# Designing an antibody Fv against a Thermosipho DUF370 protein

This site on the DUF370 domain-containing protein from Thermosipho poses a problem of mixed chemistry. Its strands and helices expose hydrophobic side chains beside acidic and basic ones, so a binder has to cover greasy surface without stranding the neighboring charges away from water. All structures and binding effects described here are computed predictions rather than measurements.

Target sequence: MREVVKISNNLFIPRNRIIAILPVSSTVARKLRGMNKVGGKIVNMTFGGESKTILIMDSGHVFVLSKTLEEVDEALWS

Starting Fv: VH: QVQLVQSGAEVKKPGASVKVSCKAFGYTSTRYIIHWVRQAPGQGLEWVGWILPGDGDTRYAQKFQGRVTMTRDTSISTAYMELSRLRSDDTAVYYCARGPGRSGVLIVSWGQGTMVTVSS VL: DIQMTQSPSSVSASVGDRVTIACQASQYVLFLVNWYQQRPGKAPQLLIYAAASLQSGVPSRFSGSGSGTDFTLTINSLQPEDFATYYCQQFYFFPWTFGGGTKLEIK

Here is the predicted structure of the unmutated complex.
Amino acid sequence: MREVVKISNNLFIPRNRIIAILPVSSTVARKLRGMNKVGGKIVNMTFGGESKTILIMDSGHVFVLSKTLEEVDEALWS
Amino acid sequence: QVQLVQSGAEVKKPGASVKVSCKAFGYTSTRYIIHWVRQAPGQGLEWVGWILPGDGDTRYAQKFQGRVTMTRDTSISTAYMELSRLRSDDTAVYYCARGPGRSGVLIVSWGQGTMVTVSS
Amino acid sequence: DIQMTQSPSSVSASVGDRVTIACQASQYVLFLVNWYQQRPGKAPQLLIYAAASLQSGVPSRFSGSGSGTDFTLTINSLQPEDFATYYCQQFYFFPWTFGGGTKLEIK
Repeated sequence: MREVVKISNNLFIPRNRIIAILPVSSTVARKLRGMNKVGGKIVNMTFGGESKTILIMDSGHVFVLSKTLEEVDEALWS
Repeated sequence: QVQLVQSGAEVKKPGASVKVSCKAFGYTSTRYIIHWVRQAPGQGLEWVGWILPGDGDTRYAQKFQGRVTMTRDTSISTAYMELSRLRSDDTAVYYCARGPGRSGVLIVSWGQGTMVTVSS
Repeated sequence: DIQMTQSPSSVSASVGDRVTIACQASQYVLFLVNWYQQRPGKAPQLLIYAAASLQSGVPSRFSGSGSGTDFTLTINSLQPEDFATYYCQQFYFFPWTFGGGTKLEIK
């Protein structure tokens, strides 16, 4: 069976390509804003919602999500 | 709170294999990513690899590829790391560790460590 | 593999001092660096994640900064329990790699 998981609308993730997942603190949020111009590697998938979680992929891409860490964990591993 | 308890110290000859166990205790129904990290005496930390929840997919640091196997038995909440063709420079304390969620980037719970000594 | 180079390798300091430990990555790692404390005979413990985020339960005298390749851990007003070895660790690329450590000793 496929290892691709639906995290949100328009975001499907091959879960064996994940390096890390972490919550967005105020510090992490500031770091992300300072880096959102870096060659398309930071991909905002919040669709206007609050940034709550980032997902780091082995391609170097960082997805910013409006789902909580708990919601992302549930989608990935349930 | 989850506690990780590892098997006892091992003394091995070069060329042998060692299998270290890591048993999880505590209230939890979730499976976790289990990391293995080693530390040679007086030296720093080295990530060996991890085993994912679900199907138990593994990822190893390249230098261990072909010599390390990570497995688990979820029925007894135990993870294993086996290292084969041991060399003297494999002498180290081997830690298992996990994060507060299944995705494990924040390693916050560590086993007590297992000393593996490889000597002729 | 990404090399993480820490400096200094050791430092002697007194209770109440301010100490700064540096860590340099061999290539760009965004802000994806953790800091760990390891007391003698103990497993490491997470202090700082993602360059500057303080882990729950860690005293506010610890702080982290940096992005790109250059990172620092700062300890303000050292306490007796802070004499330990400190490691940086990048988690942007596999394999995850640690710095060589900085041993903080009492003067």

Numbering is sequential along each chain and follows no antibody scheme. Binder residues are marked VH or VL, and unmarked residues belong to the target. Each mutant is made from, and compared with, the parent, meaning the best design so far.

## CDR-H3 and the surrounding loops

The first mutant is VH R59V/G101L/S103E. In the parent, VH R59 forms a salt bridge with D58, VH G101 grazes D73, and VH S103 hydrogen bonds to D73 and W77. The changes are predicted to destabilize the complex greatly. No reliable pose emerges, though losing a salt bridge and placing a carboxylate near D73 are plausible costs.

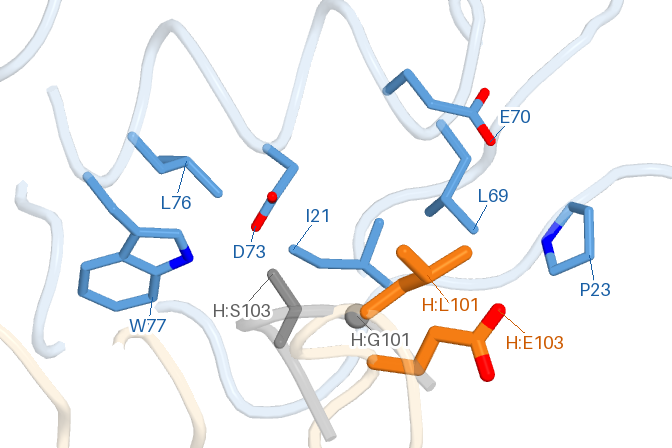
VH S103E/G101L near target I21, L69, D73 and W77, with old side chains gray, new ones orange and target residues blue. These views use one predicted model apiece and draw its polar contacts as dashes; the text goes by what most predictions agree on, which may be fewer bonds.

VH V105L with VL L32Y/F94E alters contacts along the strands: VH V105 rests on A20 and I21, VL L32 on I56, and VL F94 on I19. Predicted binding diminishes sharply. The geometry is too uncertain to interpret, but glutamate is probably a poor partner for hydrophobic I19.

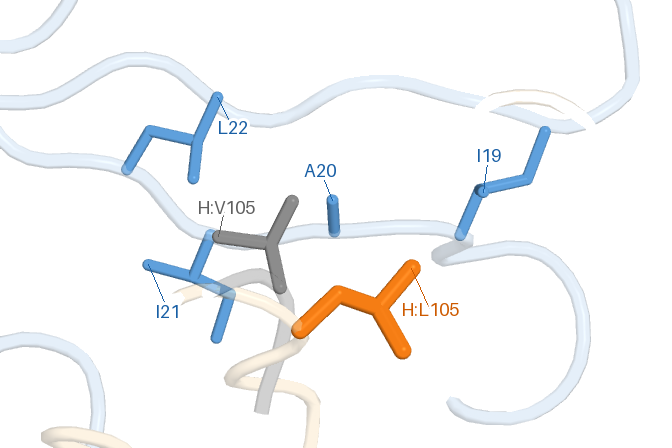
VH V105L beside target I19, A20, I21 and L22.

VH G101R with VL S53G replaces the glycine near D73 and a serine that hydrogen bonds to S25. A large destabilization of the complex is predicted. Without a trustworthy pose, the cause stays open; arginine may simply not fit where glycine sits, despite the acidic residues nearby.

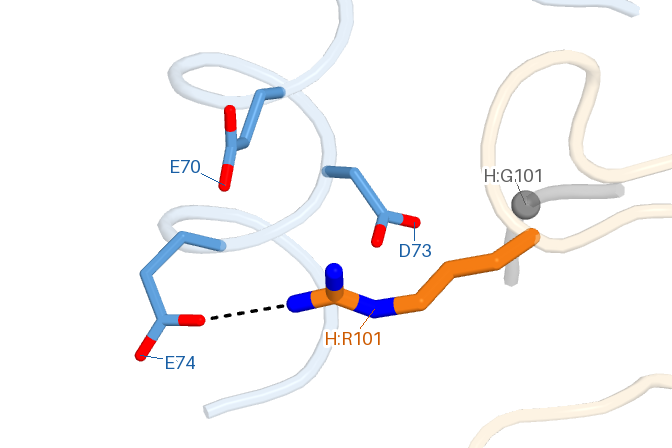
VH G101R near target E70, D73 and E74.

## CDR-H2 and CDR-L3 at W77 and I19

VH G54K with VL F94L changes a glycine that has no regular partner and the phenylalanine lying on I19. The pair is predicted to stabilize the complex, and this mutant becomes the parent. VH K54 now lies against W77, while VL L94 keeps the I19 contact and VL W96 loses it. Lysine's methylene chain may usefully cover the indole, although neither change is tested alone.

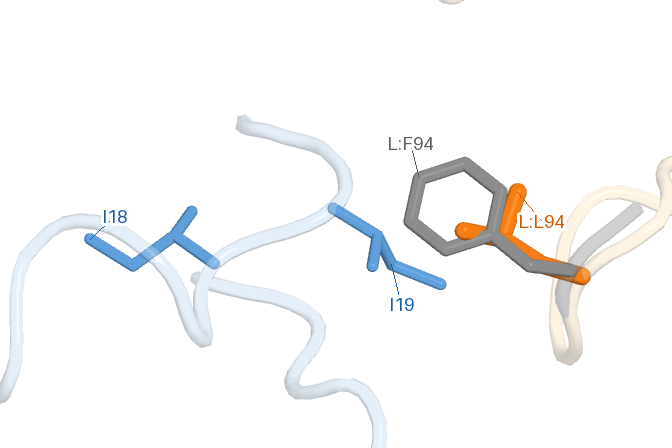
VL F94L beside target I18 and I19.

VL L30M/L94F replaces a CDR-L1 leucine that now touches V38 and restores phenylalanine over I19. This combination is predicted to diminish binding. VL M30 reaches M35, I42 and V62, VL F94 meets I19, and VH K54 gains a hydrogen bond to the S78 backbone. These added contacts do not explain the loss.

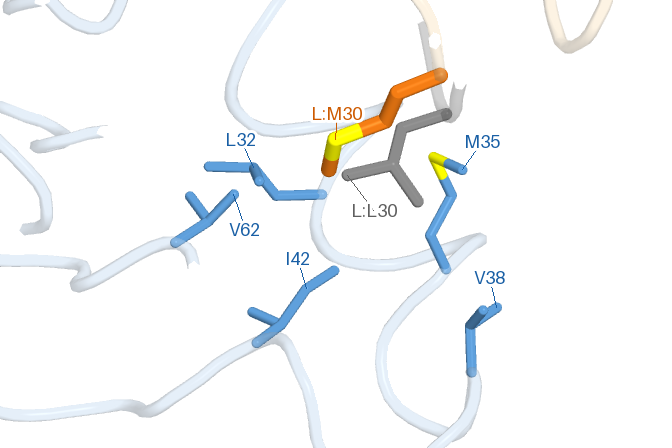
VL L30M among target L32, M35, V38, I42 and V62.

## The central strands and the T27–L32 helix

In VH V105P with VL S53I, the outgoing valine covers A20 and L22, and the CDR-L2 serine bonds to S25. Predicted binding is essentially unchanged, so the parent stays. Proline covers the same residues as valine, and isoleucine settles on T27, suggesting a roughly even exchange.

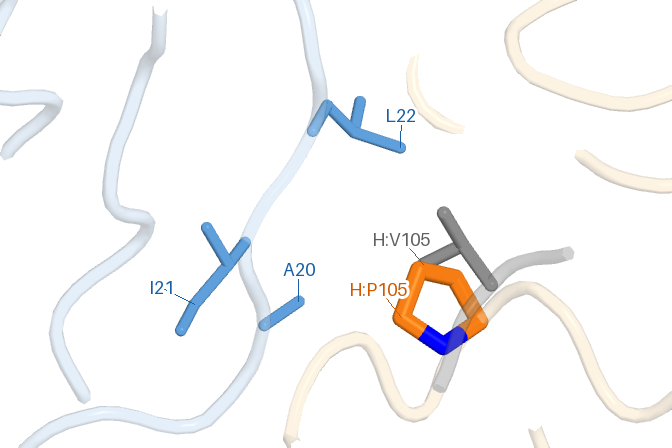
VH V105P against target A20, I21 and L22.

VL F31Y/F91I alters two aromatic residues: VL F31 sits among V28, K31, L32 and M35, and VL F91 contacts L22 and I56. The mutant is predicted to destabilize the complex. Tyrosine loses V28, isoleucine only brushes the strands, and the hydrogen bonds from VL S53 to S25 and from the VL G66 backbone to K31 disappear. An added hydroxyl, a smaller side chain, or both may unseat VL.

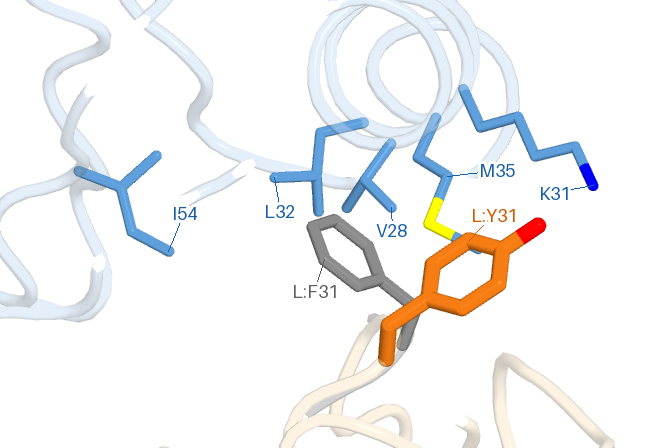
VL F31Y among target V28, K31, L32, M35 and I54.

Next comes VH R31I/D57V with VL F31Q. VH R31, in CDR-H1, pairs with D73 and leans on W77, VH D57 has no consistent contact, and VL F31 occupies its helical patch. Binding is predicted to diminish severely. Neither new VH residue engages the target, and the same two VL hydrogen bonds vanish. VL Q31 bonds to the V28 backbone and touches L32, which probably cannot replace the ring's broad nonpolar coverage.

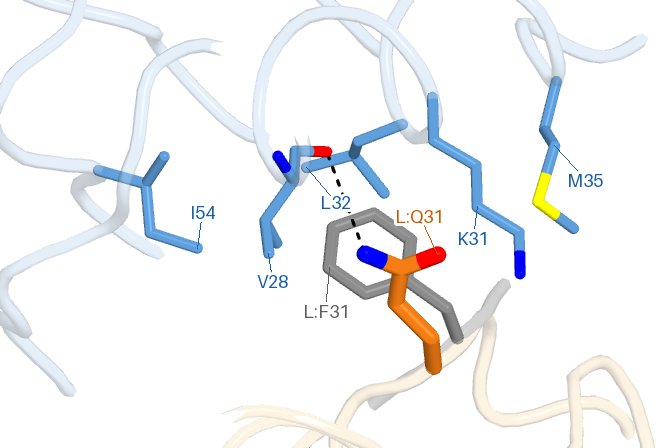
VL F31Q among target V28, K31, L32, M35 and I54.

## Around G60 and D73

VH R31A with VL S53H/Y92W replaces the arginine at D73 and W77, the serine at S25, and a tyrosine that contacts I56 and G60 and bonds to the G60 backbone. The predicted effect is to destabilize the complex. Alanine makes no lasting contact, and histidine only skims S25 and V28. Tryptophan keeps the G60 bond but trades I56 for V38 and V62, apparently too little to offset the losses.

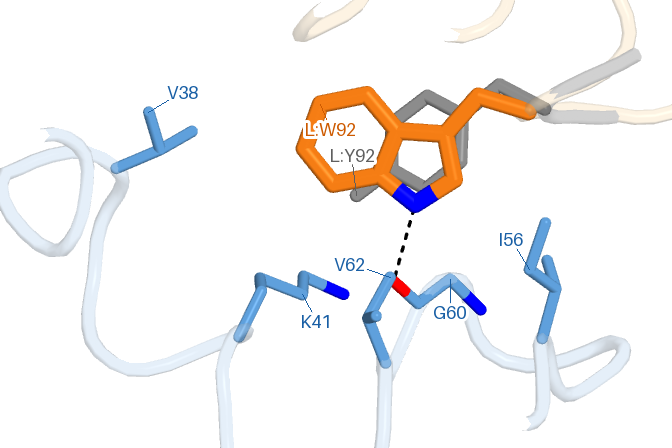
VL Y92W near target V38, K41, I56, G60 and V62.

VH G101S/S103R with VL Y92L changes that tyrosine again, along with two CDR-H3 residues in glancing contact: VH G101 with D73, and VH S103 with A20 and I21. Together they are predicted to diminish binding. VH S101 grazes L69 and VH R103 rests on I21. VL L92 still touches G60 but lacks both the hydrogen bond and the I56 contact, a likely part of the cost.

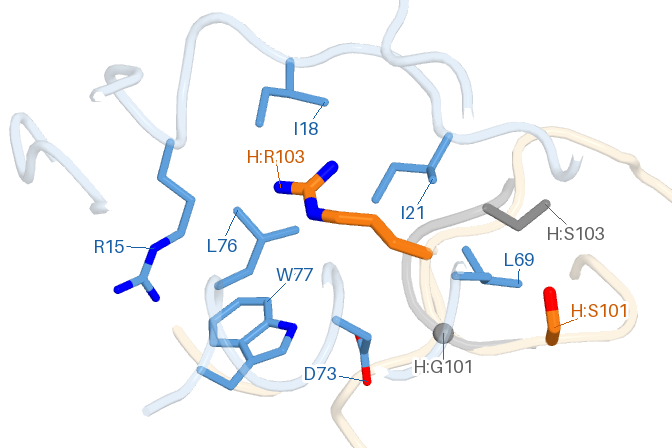
VH S103R/G101S near target R15, I21, L69, D73 and W77.

## CDR-H3 between I21 and the C-terminal helix

VH D55N/R102Y/V105P replaces an aspartate against W77, an arginine against I21, and the valine over A20 and L22. These changes are predicted to boost binding, and all are carried forward. Asparagine retains W77, proline retains A20, tyrosine lightly touches I21 and D73, and VH L106 gains L22. Neutral residues may be easier to bury against this nonpolar surface, but the individual contributions are unresolved.

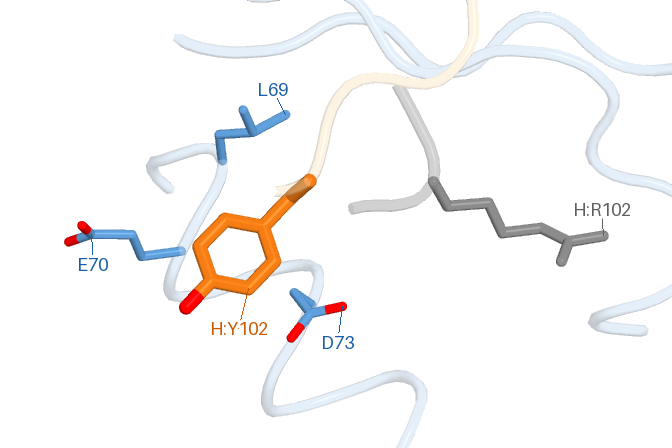
VH R102Y near target L69, E70 and D73, with the old binder laid onto the new pose.

VH S103A/G104I changes two residues that only skirt I21. The complex is predicted to be stabilized, making this mutant the new parent. VH A103 nestles against A20 and I21 and forms a backbone-to-backbone hydrogen bond with I21, while VH I104 reaches L69. VL A50 gains L22 and VL Y92 regains I56. Closer seating of the loop seems to outweigh several lost contacts, including the salt bridge from VH R31 to D73.

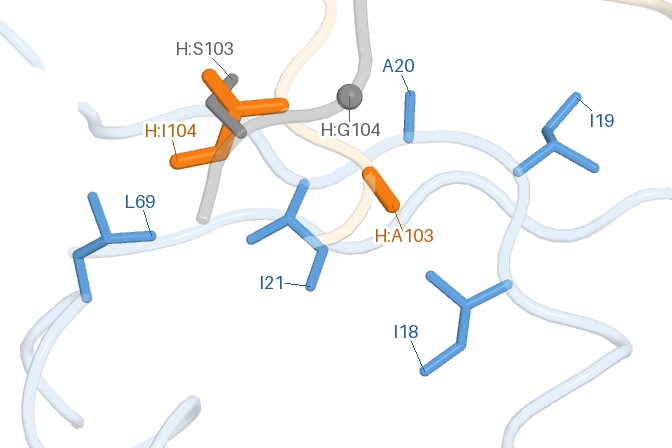
VH S103A/G104I beside target I18–I21 and L69, with the old binder laid onto the new pose.

## The rim at N16 and T27

VH D57E with VL A52G involves marginal contacts: the aspartate with N16, and the alanine with T27 and K31. Predicted stability holds about level, and the parent is retained. Glutamate only brushes R15 and N16, and glycine T27, so both probably remain too peripheral to matter.

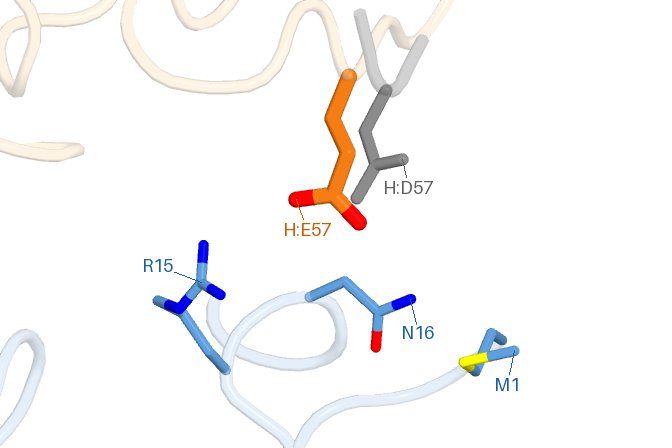
VH D57E near target M1, R15 and N16.

VH Y32S with VL S53I replaces a tyrosine with no persistent contact and a serine now only loosely near S25, T27 and V28. No appreciable shift in binding is predicted, and neither change is kept. Isoleucine meets T27 and the VH R31 salt bridge returns, while VL A50 loses L22; these effects may cancel.

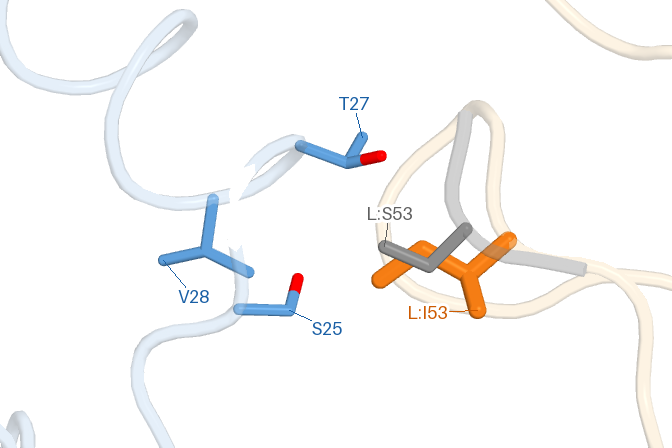
VL S53I beside target S25, T27 and V28.

VH L106Y with VL S53I changes the same serine and a leucine at the edge of L22. Predicted binding again stays about the same, as does the parent. Tyrosine remains marginal, isoleucine contacts T27, and VL A50 loses L22. The VH R31 salt bridge and some strand packing return, so extra contacts alone seem a poor guide.

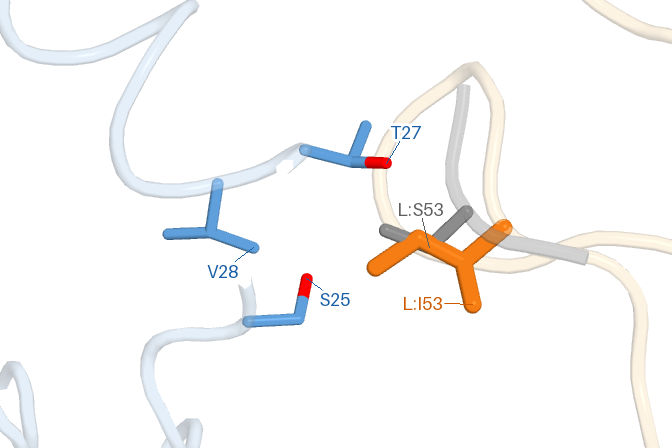
VL S53I with target S25, T27 and V28.

## The interface as a whole

The best design is the mutant that introduces VH S103A/G104I. It carries VH G54K/D55N/R102Y/S103A/G104I/V105P and VL F94L, which together are predicted to boost binding greatly over the start. In its confidently modelled interface, VH Y102 lies against R15, L76 and W77 and bonds to the R15 backbone.

Final Fv: VH: QVQLVQSGAEVKKPGASVKVSCKAFGYTSTRYIIHWVRQAPGQGLEWVGWILPKNGDTRYAQKFQGRVTMTRDTSISTAYMELSRLRSDDTAVYYCARGPGYAIPLIVSWGQGTMVTVSS VL: DIQMTQSPSSVSASVGDRVTIACQASQYVLFLVNWYQQRPGKAPQLLIYAAASLQSGVPSRFSGSGSGTDFTLTINSLQPEDFATYYCQQFYFLPWTFGGGTKLEIK

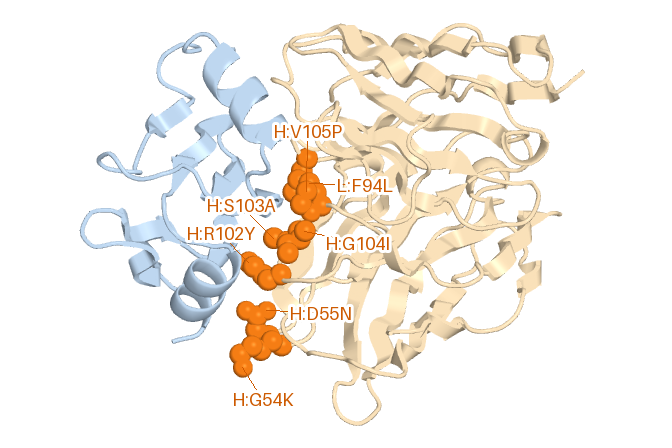
The final complex, with the target pale blue, the binder pale orange and side chains that differ from the start as orange spheres.

The predictions favor a largely nonpolar CDR-H3: an aromatic at VH 102, a small residue at VH 103 whose backbone can pair with I21, an aliphatic at VH 104 for L69, and proline or valine at VH 105. Around it, VH R31, L52 and K54 cover W77, while VH W50 and VL L94 cover I19. They also favor keeping VL F31 on the helix, VL L32 and F91 on the strands, VL Y92 bonded to G60, and VH R59 paired with D58.

They disfavor replacing VH G101, putting charge at VH 103 or VL 94, shortening VH R31, and making VL 31 more polar, although each warning rests on combined changes. Extra contacts at the T27 rim and recovery of the D73 salt bridge bring no evident gain in predicted binding.